This site on a DUF1811 family protein from Thermicanus poses a problem of mixed chemistry. Arginines and lysines lie among acidic residues and exposed hydrophobic side chains, so a binder must cover the greasy surfaces without stranding the charges.

Target: MQKRFSQYTKEELKEEANRLKEELTKTRAEGEHSRANVLEKRYYLALSYLKDPGEILPGVTYSILGDGRELMVEWIDGVMAWGYLYGDRSGEKVAFPIGQLAPKRTCRHH

Starting antibody Fv: VH: EVQLVESGGGLVQPGGSLRLSCAASEFTFSDYRMSWVRQAPGKGLEWVSVIFTNGTTFYADSVKGRFTISRDNSKNTLYLQMNSLRAEDTGVYYCARSDDEVIDYWGQGTLVTVSS VL: DIQMTQSPSSLSASVGDRVTITCQASQDVDIDLNWYQQKPGKAPKLLIFDFYAPDTGVPSRFSASGSGTDFTFTISSLQPEDIATYYCHQGYKFPWTFGQGTRLEIK

Co-folded model of the target and the binder:
């Protein structure tokens, strides 16, 4: 029986995230790119339910893991960070799971 | 279990106004994104509007400027104010709860008929 | 806007038949493709979310697959209670859009 990640316990989420990461690695090695993209998105979504939403701050720009682009976060709704892609002037709002966001790299000093 | 109960539908003349309500229960209403979805008689589903937990809204082009979605979290109630109604607005209006990008619960619907 | 094109628009099949419905998006919808069932006179009900994941309590005869822009919904062995209209839905970008629906009847 499948359920939405919002209904998982933390232990179930950890198990599923590990399973997804293992399956993603195998699927990439097999060259199944479309299926790998789906697995990767589900992996980030599972990680998002393990993350404290307060770690992602409105008004801050984050790197989008596996994407190369950056998201200027305007608000959080559930586990999704909403905002706009950095440098995009269209006004289009987009969302990414908070588990896919990382702090921007800073100037090297370590 | 999640309950969504729409009310306020009825017969109205073109150019008129109507206000729909949706009473929500058995979940923390303020934590959820809420939508209205409508269905003209014998036709398919059409998303109308959404309101996010922070109050941000989006509308289908067909209703922009005429419809206003709102919520009152203290009353667990979603609203749709419909102004300047047209015959093509006729249909059943569903209150919908979203779990992220998925509509996971639907109300029973309330019928709006716009006719002379 | 992302246009969702569903095929066929109506379908007649016998109990026990395998039924396939397709849905095509005008652009990539990431994983935000969902399927809803609407029985006559009733509200829609979520069946499958995120391309392929059945909701709680959905019978195993219901499945879905696809990626990017091309999606398939399958009933492996049609039952009398499966008479309904089925809709695909993209939740990726506003405005959210549905396919026009597939009305399924029993022969």
């Amino acid at each position: 029986m499948q359920k939405r990640f919002s209904q998982y316990t933390k232990e179930e989420l950890k198990e599923e995230a590990n399973r997804l990461k293992e399956e993603l690695t195998k699927t990439r090695a097999e060259g199944e790119h479309s299926r790998a993209n789906v697995l990767e998105k589900r992996y980030y979504l599972a990680l998002s339910y393990l993350k404290d939403p307060g770690e992602i701050l409105p008004g801050v720009t984050y790197s989008i893991l596996g994407d190369g682009r950056e998201l200027m976060v305007e608000w959080i709704d559930g586990v999704m960070a909403w905002g706009y892609l950095y440098g995009d002037r269209s006004g289009e709002k987009v969302a990414f799971p908070i588990g896919q966001l990382a702090p921007k790299r800073t100037c090297r000093h370590h | 279990e999640v309950q969504l109960v729409e009310s306020g539908g009825g017969l109205v003349q073109p150019g008129g106004s109507l206000r729909l309500s949706c009473a929500a229960s058995e979940f923390t209403f303020s934590d959820y994104r809420m939508s209205w979805v409508r269905q003209a008689p014998g036709k398919g589903l059409e998303w109308v509007s959404v309101i996010f937990t922070n109050g941000t809204t989006f509308y289908a082009d067909s209703v922009k400027g005429r419809f206003t979605i709102s919520r009152d979290n203290s009353k667990n109630t979603l609203y749709l104010q419909m102004n300047s109604l047209r015959a093509e607005d006729t249909g059943v209006y569903y209150c919908a709860r979203s779990d992220d990008e998925v509509i996971d619960y639907w109300g029973q619907g309330t019928l709006v008929t716009v006719s002379s | 806007d992302i246009q969702m094109t569903q095929s066929p628009s109506s379908l007649s099949a016998s109990v026990g038949d395998r039924v396939t419905i397709t849905c095509q998006a005008s652009q990539d919808v990431d994983i935000d493709l969902n399927w809803y069932q609407q029985k006559p006179g009733k509200a829609p009900k979520l069946l499958i979310f995120d391309f392929y994941a059945p909701d709680t309590g959905v019978p195993s005869r219901f499945s879905a697959s696809g990626s990017g822009t091309d999606f398939t919904f399958t009933i492996s062995s049609l039952q009398p209670e499966d008479i309904a209209t089925y809709y695909c839905h993209q939740g990726y970008k506003f405005p959210w859009t549905f396919g026009q629906g597939t009305r399924l009847e029993i022969k």

Numbering is sequential along each chain. Antibody residues are marked heavy or light, and all others belong to the target. Every structure and binding outcome here is computed, not measured. Each mutant is compared with the incumbent, the best design so far.

## Light 92 and 94

Do Y to F at position 92 and F to V at position 94, both in light CDR-L3, tighten binding?

Prediction: yes, and this mutant becomes the incumbent. Light Y92 had no steady contact, whereas phenylalanine packs on the target's V94 and F96. Light V94 still touches W82 and adds a backbone hydrogen bond with K93. The loop seems to fit these strands better, though the swaps share the credit.

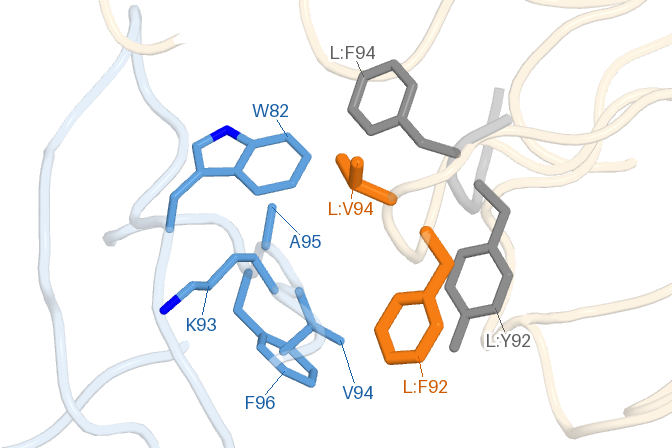
Light Y to F at 92 and F to V at 94 near target W82, K93, V94, A95 and F96, with old side chains gray, new ones orange and the target blue. Each close-up shows one of several predicted models, with close polar atoms joined by dashes; the text counts only contacts that most of the models share.

## Heavy 58, light 49

Do F to W at heavy position 58 and F to E at light position 49 leave binding unchanged?

Prediction: yes, essentially, so the incumbent stays. The framework glutamate trades packing on R4 for a salt bridge, while the CDR-H2 tryptophan loses hold of W75 and K93. Gains and losses may cancel.

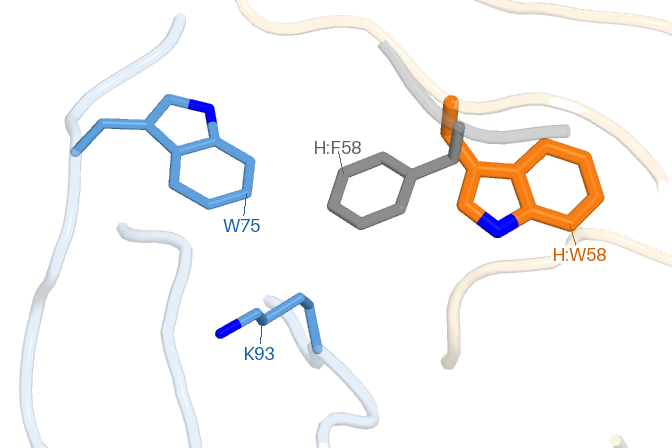
Heavy F to W at 58, with target W75 and K93.

## Light 54

What does P to K at light position 54 do to affinity?

Prediction: little, and the swap is dropped. The CDR-L2 proline packed on Q2, while lysine only grazes M1, giving its charge no evident partner.

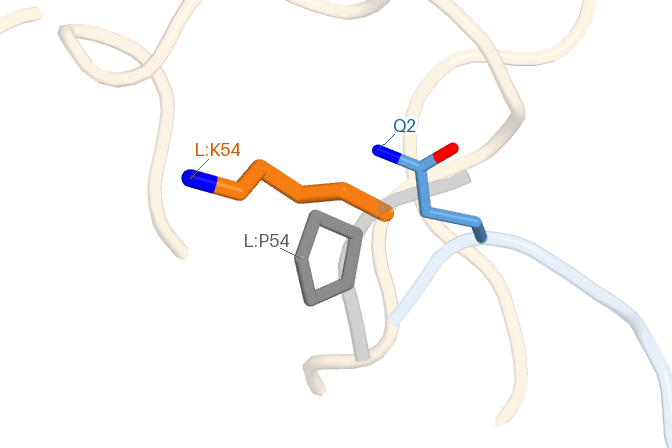
Light P to K at 54, with target Q2.

## Heavy 56, light 94

Do T to M at heavy position 56 and V to W at light position 94 make a better binder?

Prediction: no, a far worse one, which is set aside. Heavy T56 rested on W75, and light V94 met W82 and K93. The larger replacements may crowd these strands, but the modelled pose is too uncertain to tell.

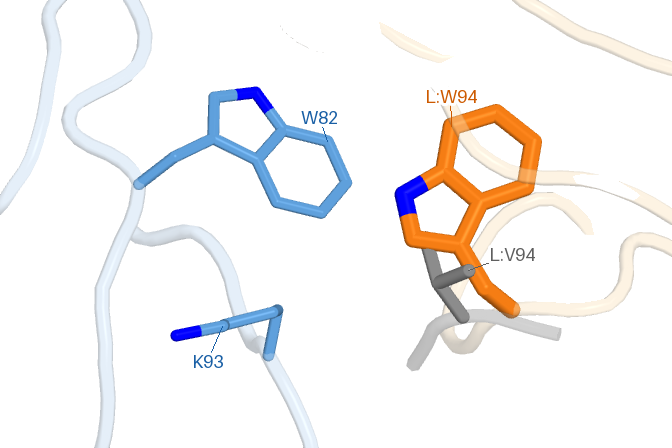
Light V to W at 94, with target W82 and K93.

## Light 32

With D to F at light position 32, would the binder hold on more firmly?

Prediction: yes, giving a new incumbent. This CDR-L1 aspartate had no steady partner. Phenylalanine reaches M80, whose flexible, nonpolar side chain suits an aromatic ring. Elsewhere, light D28 gains a salt bridge with R69, and light F92 a backbone hydrogen bond with A95.

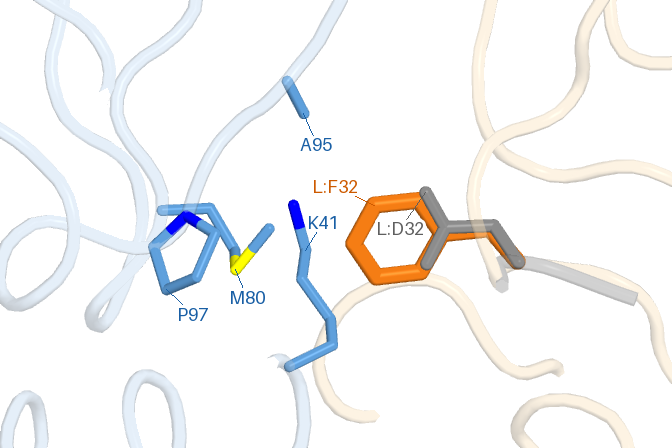
Light D to F at 32, with target K41, M80, A95 and P97.

## Light 49 and 94

Do F to W at light position 49 and V to G at light position 94 tighten binding?

Prediction: no, it is far weaker, and neither is kept. Tryptophan extends beyond R4 to K3 and R42. Glycine retains the backbone bond with K93 but has no side chain to offer W82. That gap, or a floppier loop, could be responsible, though neither swap is isolated.

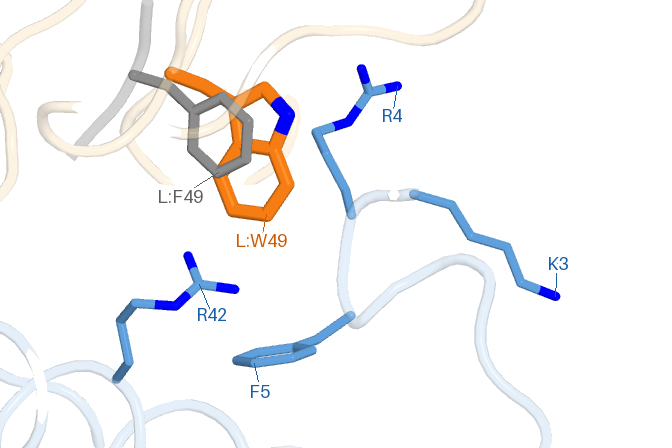
Light F to W at 49, with target K3, R4, F5 and R42.

## Light 49 and 92

Do F to Y at light position 49 and F to A at light position 92 leave binding unchanged?

Prediction: yes, roughly, so the incumbent stands. Tyrosine packs on R4 as phenylalanine did. Alanine gives up the target's V94 and F96 but keeps the backbone bond with A95, suggesting that the ring is dispensable here.

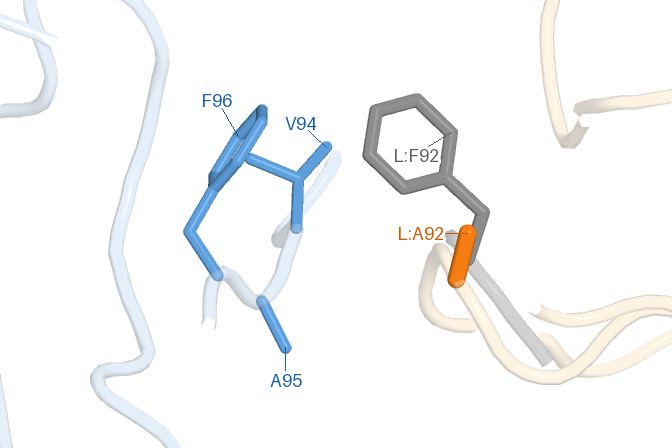
Light F to A at 92, with target V94, A95 and F96.

## Heavy 33

How does R to K at heavy position 33 affect affinity?

Prediction: hardly at all, and arginine stays. Lysine preserves the CDR-H1 salt bridge with D77 but loses W82, so charge probably matters more than shape.

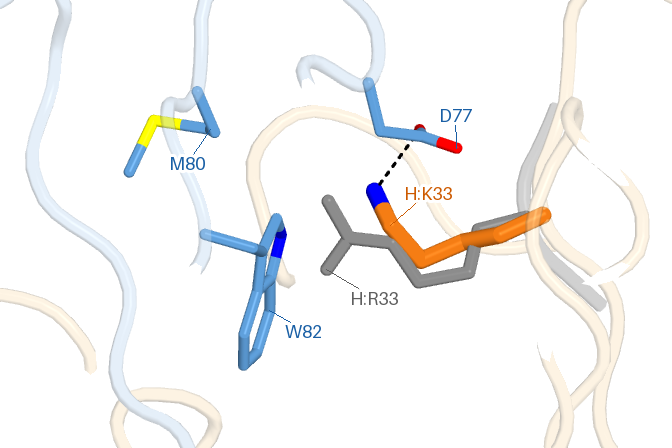
Heavy R to K at 33, with target D77, M80 and W82.

## Light 30 and 54

Do D to S at light position 30 and P to L at light position 54 make a better binder?

Prediction: yes, and both enter the incumbent. Serine surrenders a salt bridge with K41. Where proline only brushed Q2, leucine packs on M1 and forms a backbone hydrogen bond with Q2. Replacing proline frees a backbone NH, but lysine did that too without benefit, so nonpolar packing or the companion swap may be the difference.

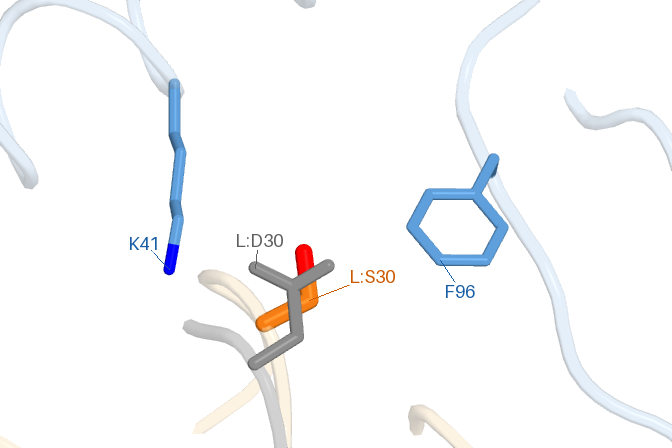
Light D to S at 30, with target K41 and F96.

## Light 94

With V to F at light position 94, would the binder grip more firmly?

Prediction: no, far less firmly, so valine remains. The original phenylalanine still packs on W82, but the backbone bond with K93 disappears. This lone swap suggests that a bulky ring holds the loop away from the strand.

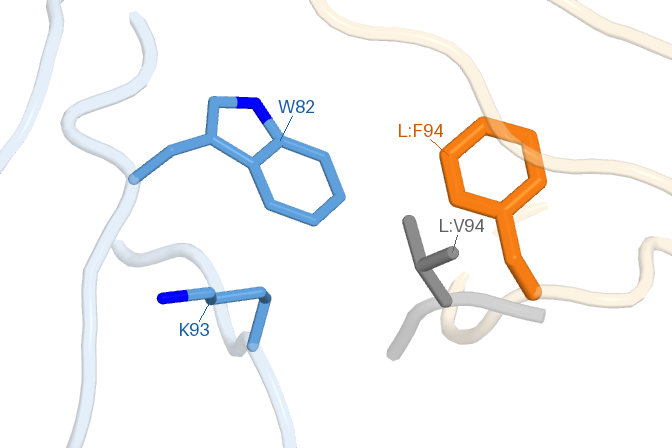
Light V to F at 94, with target W82 and K93.

## Heavy 53, light 93

Do T to Y at heavy position 53 and K to N at light position 93 tighten binding?

Prediction: no, it is much weaker, and both are discarded. Tyrosine loses threonine's side-chain hydrogen bond to D77, keeping the backbone one. Asparagine reduces the salt bridge with E92 to a neutral hydrogen bond. Either change could be costly.

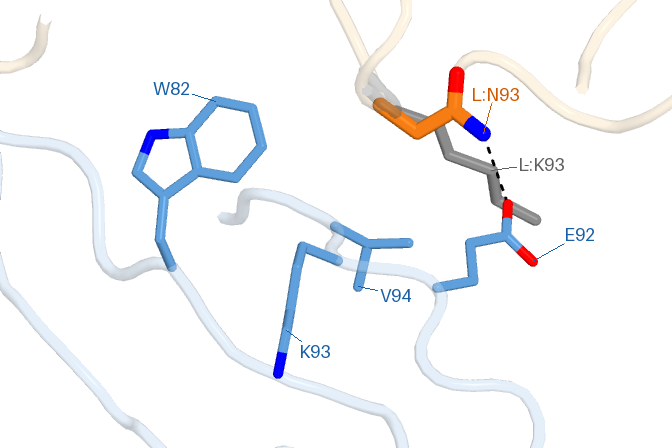
Light K to N at 93, with target W82, E92, K93 and V94.

## Heavy 104

Does D to N at heavy position 104 leave binding unchanged?

Prediction: no, it goes down, so aspartate stays. This CDR-H3 residue still packs on R4 but loses its salt bridge. With shape nearly conserved, the missing charge is the likely cause.

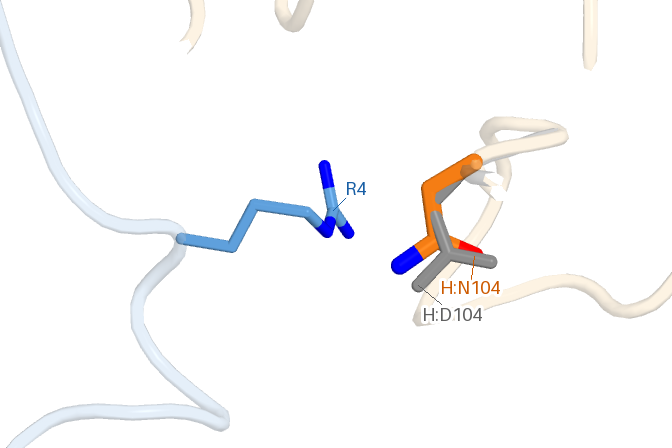
Heavy D to N at 104, with target R4.

## Heavy 53 and 100

What do T to V at heavy position 53 and D to Y at heavy position 100 do to affinity?

Prediction: they leave it about level, and neither is adopted. Valine loses the hydrogen bonds to D77. Tyrosine exchanges a hydrogen bond to Y49 for one to the V79 backbone, and packs from G78 to M80 and on Y49, perhaps compensating.

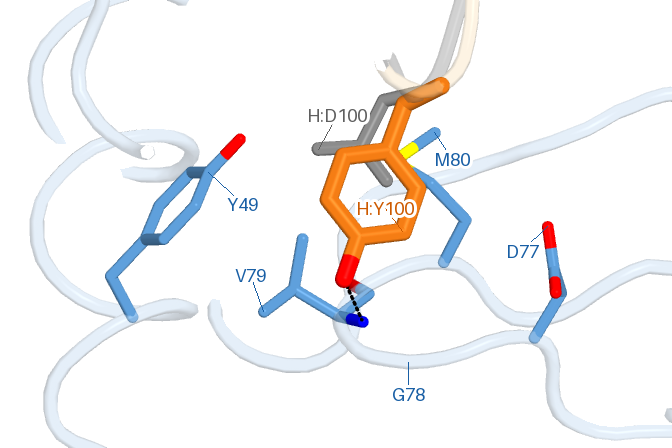
Heavy D to Y at 100, with target Y49, D77, G78, V79 and M80.

## Heavy 104, light 92

Do D to T at heavy position 104 and F to D at light position 92 make a better binder?

Prediction: no, a much worse one, and the incumbent holds. Threonine cannot form the R4 salt bridge. Light D92 loses all steady contact, including the A95 backbone bond that alanine kept. A carboxylate probably suits this hydrophobic patch poorly, though both swaps may contribute.

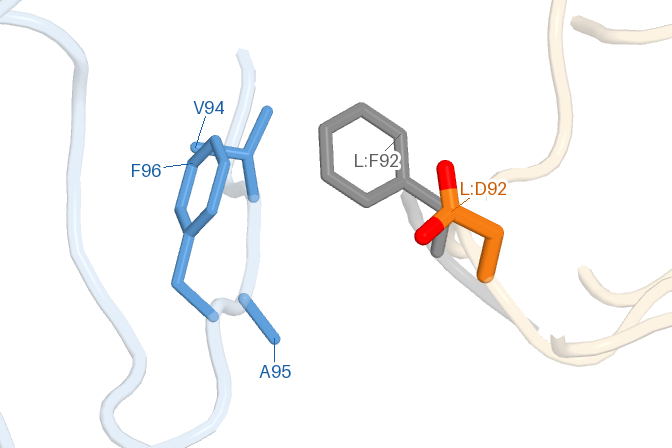
Light F to D at 92, with target V94, A95 and F96.

## Heavy 104, light 31

With D to E at heavy position 104 and I to L at light position 31, would the binder hold more firmly?

Prediction: no, about as firmly, so neither is kept. Leucine adds L45 to isoleucine's helix contacts, K41 and R42. Glutamate scarcely reaches R4, but its retained charge, or leucine's extra packing, may cover the loss.

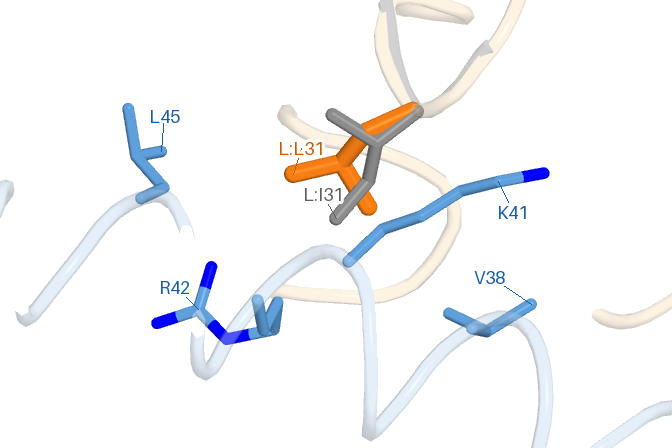
Light I to L at 31, with target V38, K41, R42 and L45.

## Heavy 101, light 93

Do E to L at heavy position 101 and K to R at light position 93 tighten binding?

Prediction: yes, and both are kept. Leucine touches M80, W82 and A95 as glutamate did, without pressing a charge against them. Arginine's broad guanidinium keeps the E92 salt bridge and also reaches D88. Either or both could explain the gain.

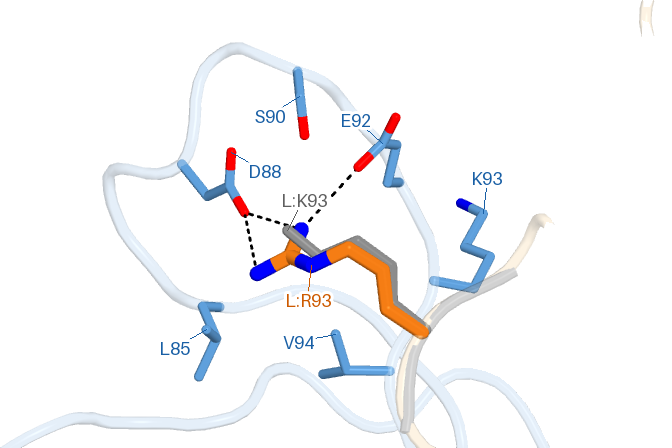
Light K to R at 93, with target L85, D88, S90, E92, K93 and V94.

## What this target wants

That mutant is the best overall, with a confidently modelled interface and predicted binding far better than the start.

Final design: VH: EVQLVESGGGLVQPGGSLRLSCAASEFTFSDYRMSWVRQAPGKGLEWVSVIFTNGTTFYADSVKGRFTISRDNSKNTLYLQMNSLRAEDTGVYYCARSDDLVIDYWGQGTLVTVSS VL: DIQMTQSPSSLSASVGDRVTITCQASQDVSIFLNWYQQKPGKAPKLLIFDFYALDTGVPSRFSASGSGTDFTFTISSLQPEDIATYYCHQGFRVPWTFGQGTRLEIK

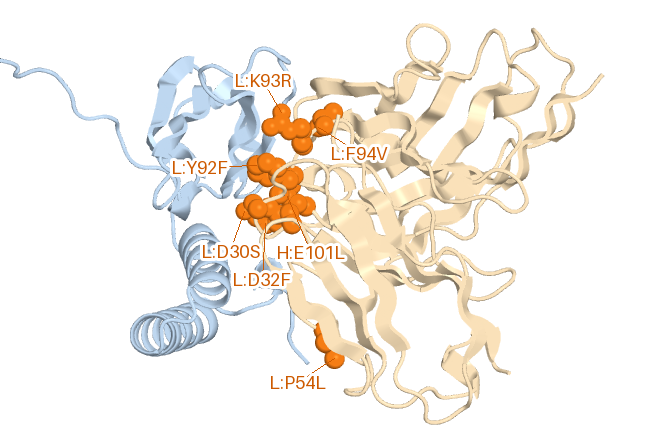
The final complex, with the target pale blue, the binder pale orange and changed side chains as orange spheres.

The predictions favor nonpolar side chains over the patch around M80, W82 and A95: phenylalanine at light 32 and leucine at heavy 101, with heavy F52 covering W75 and W82. They also favor backbone hydrogen bonds, from light V94 to K93, light F92 to A95 and light L54 to Q2.

Around this patch, they favor matched charges: an acid at heavy 104 for R4, a base at heavy 33 for D77, and arginine at light 93 for D88 and E92.

The clearest things to avoid are an aromatic ring at light 94 and a neutral residue at heavy 104. Glycine at light 94, aspartate at light 92, tyrosine at heavy 53 and asparagine at light 93 are also suspect, though each appears only in a paired swap.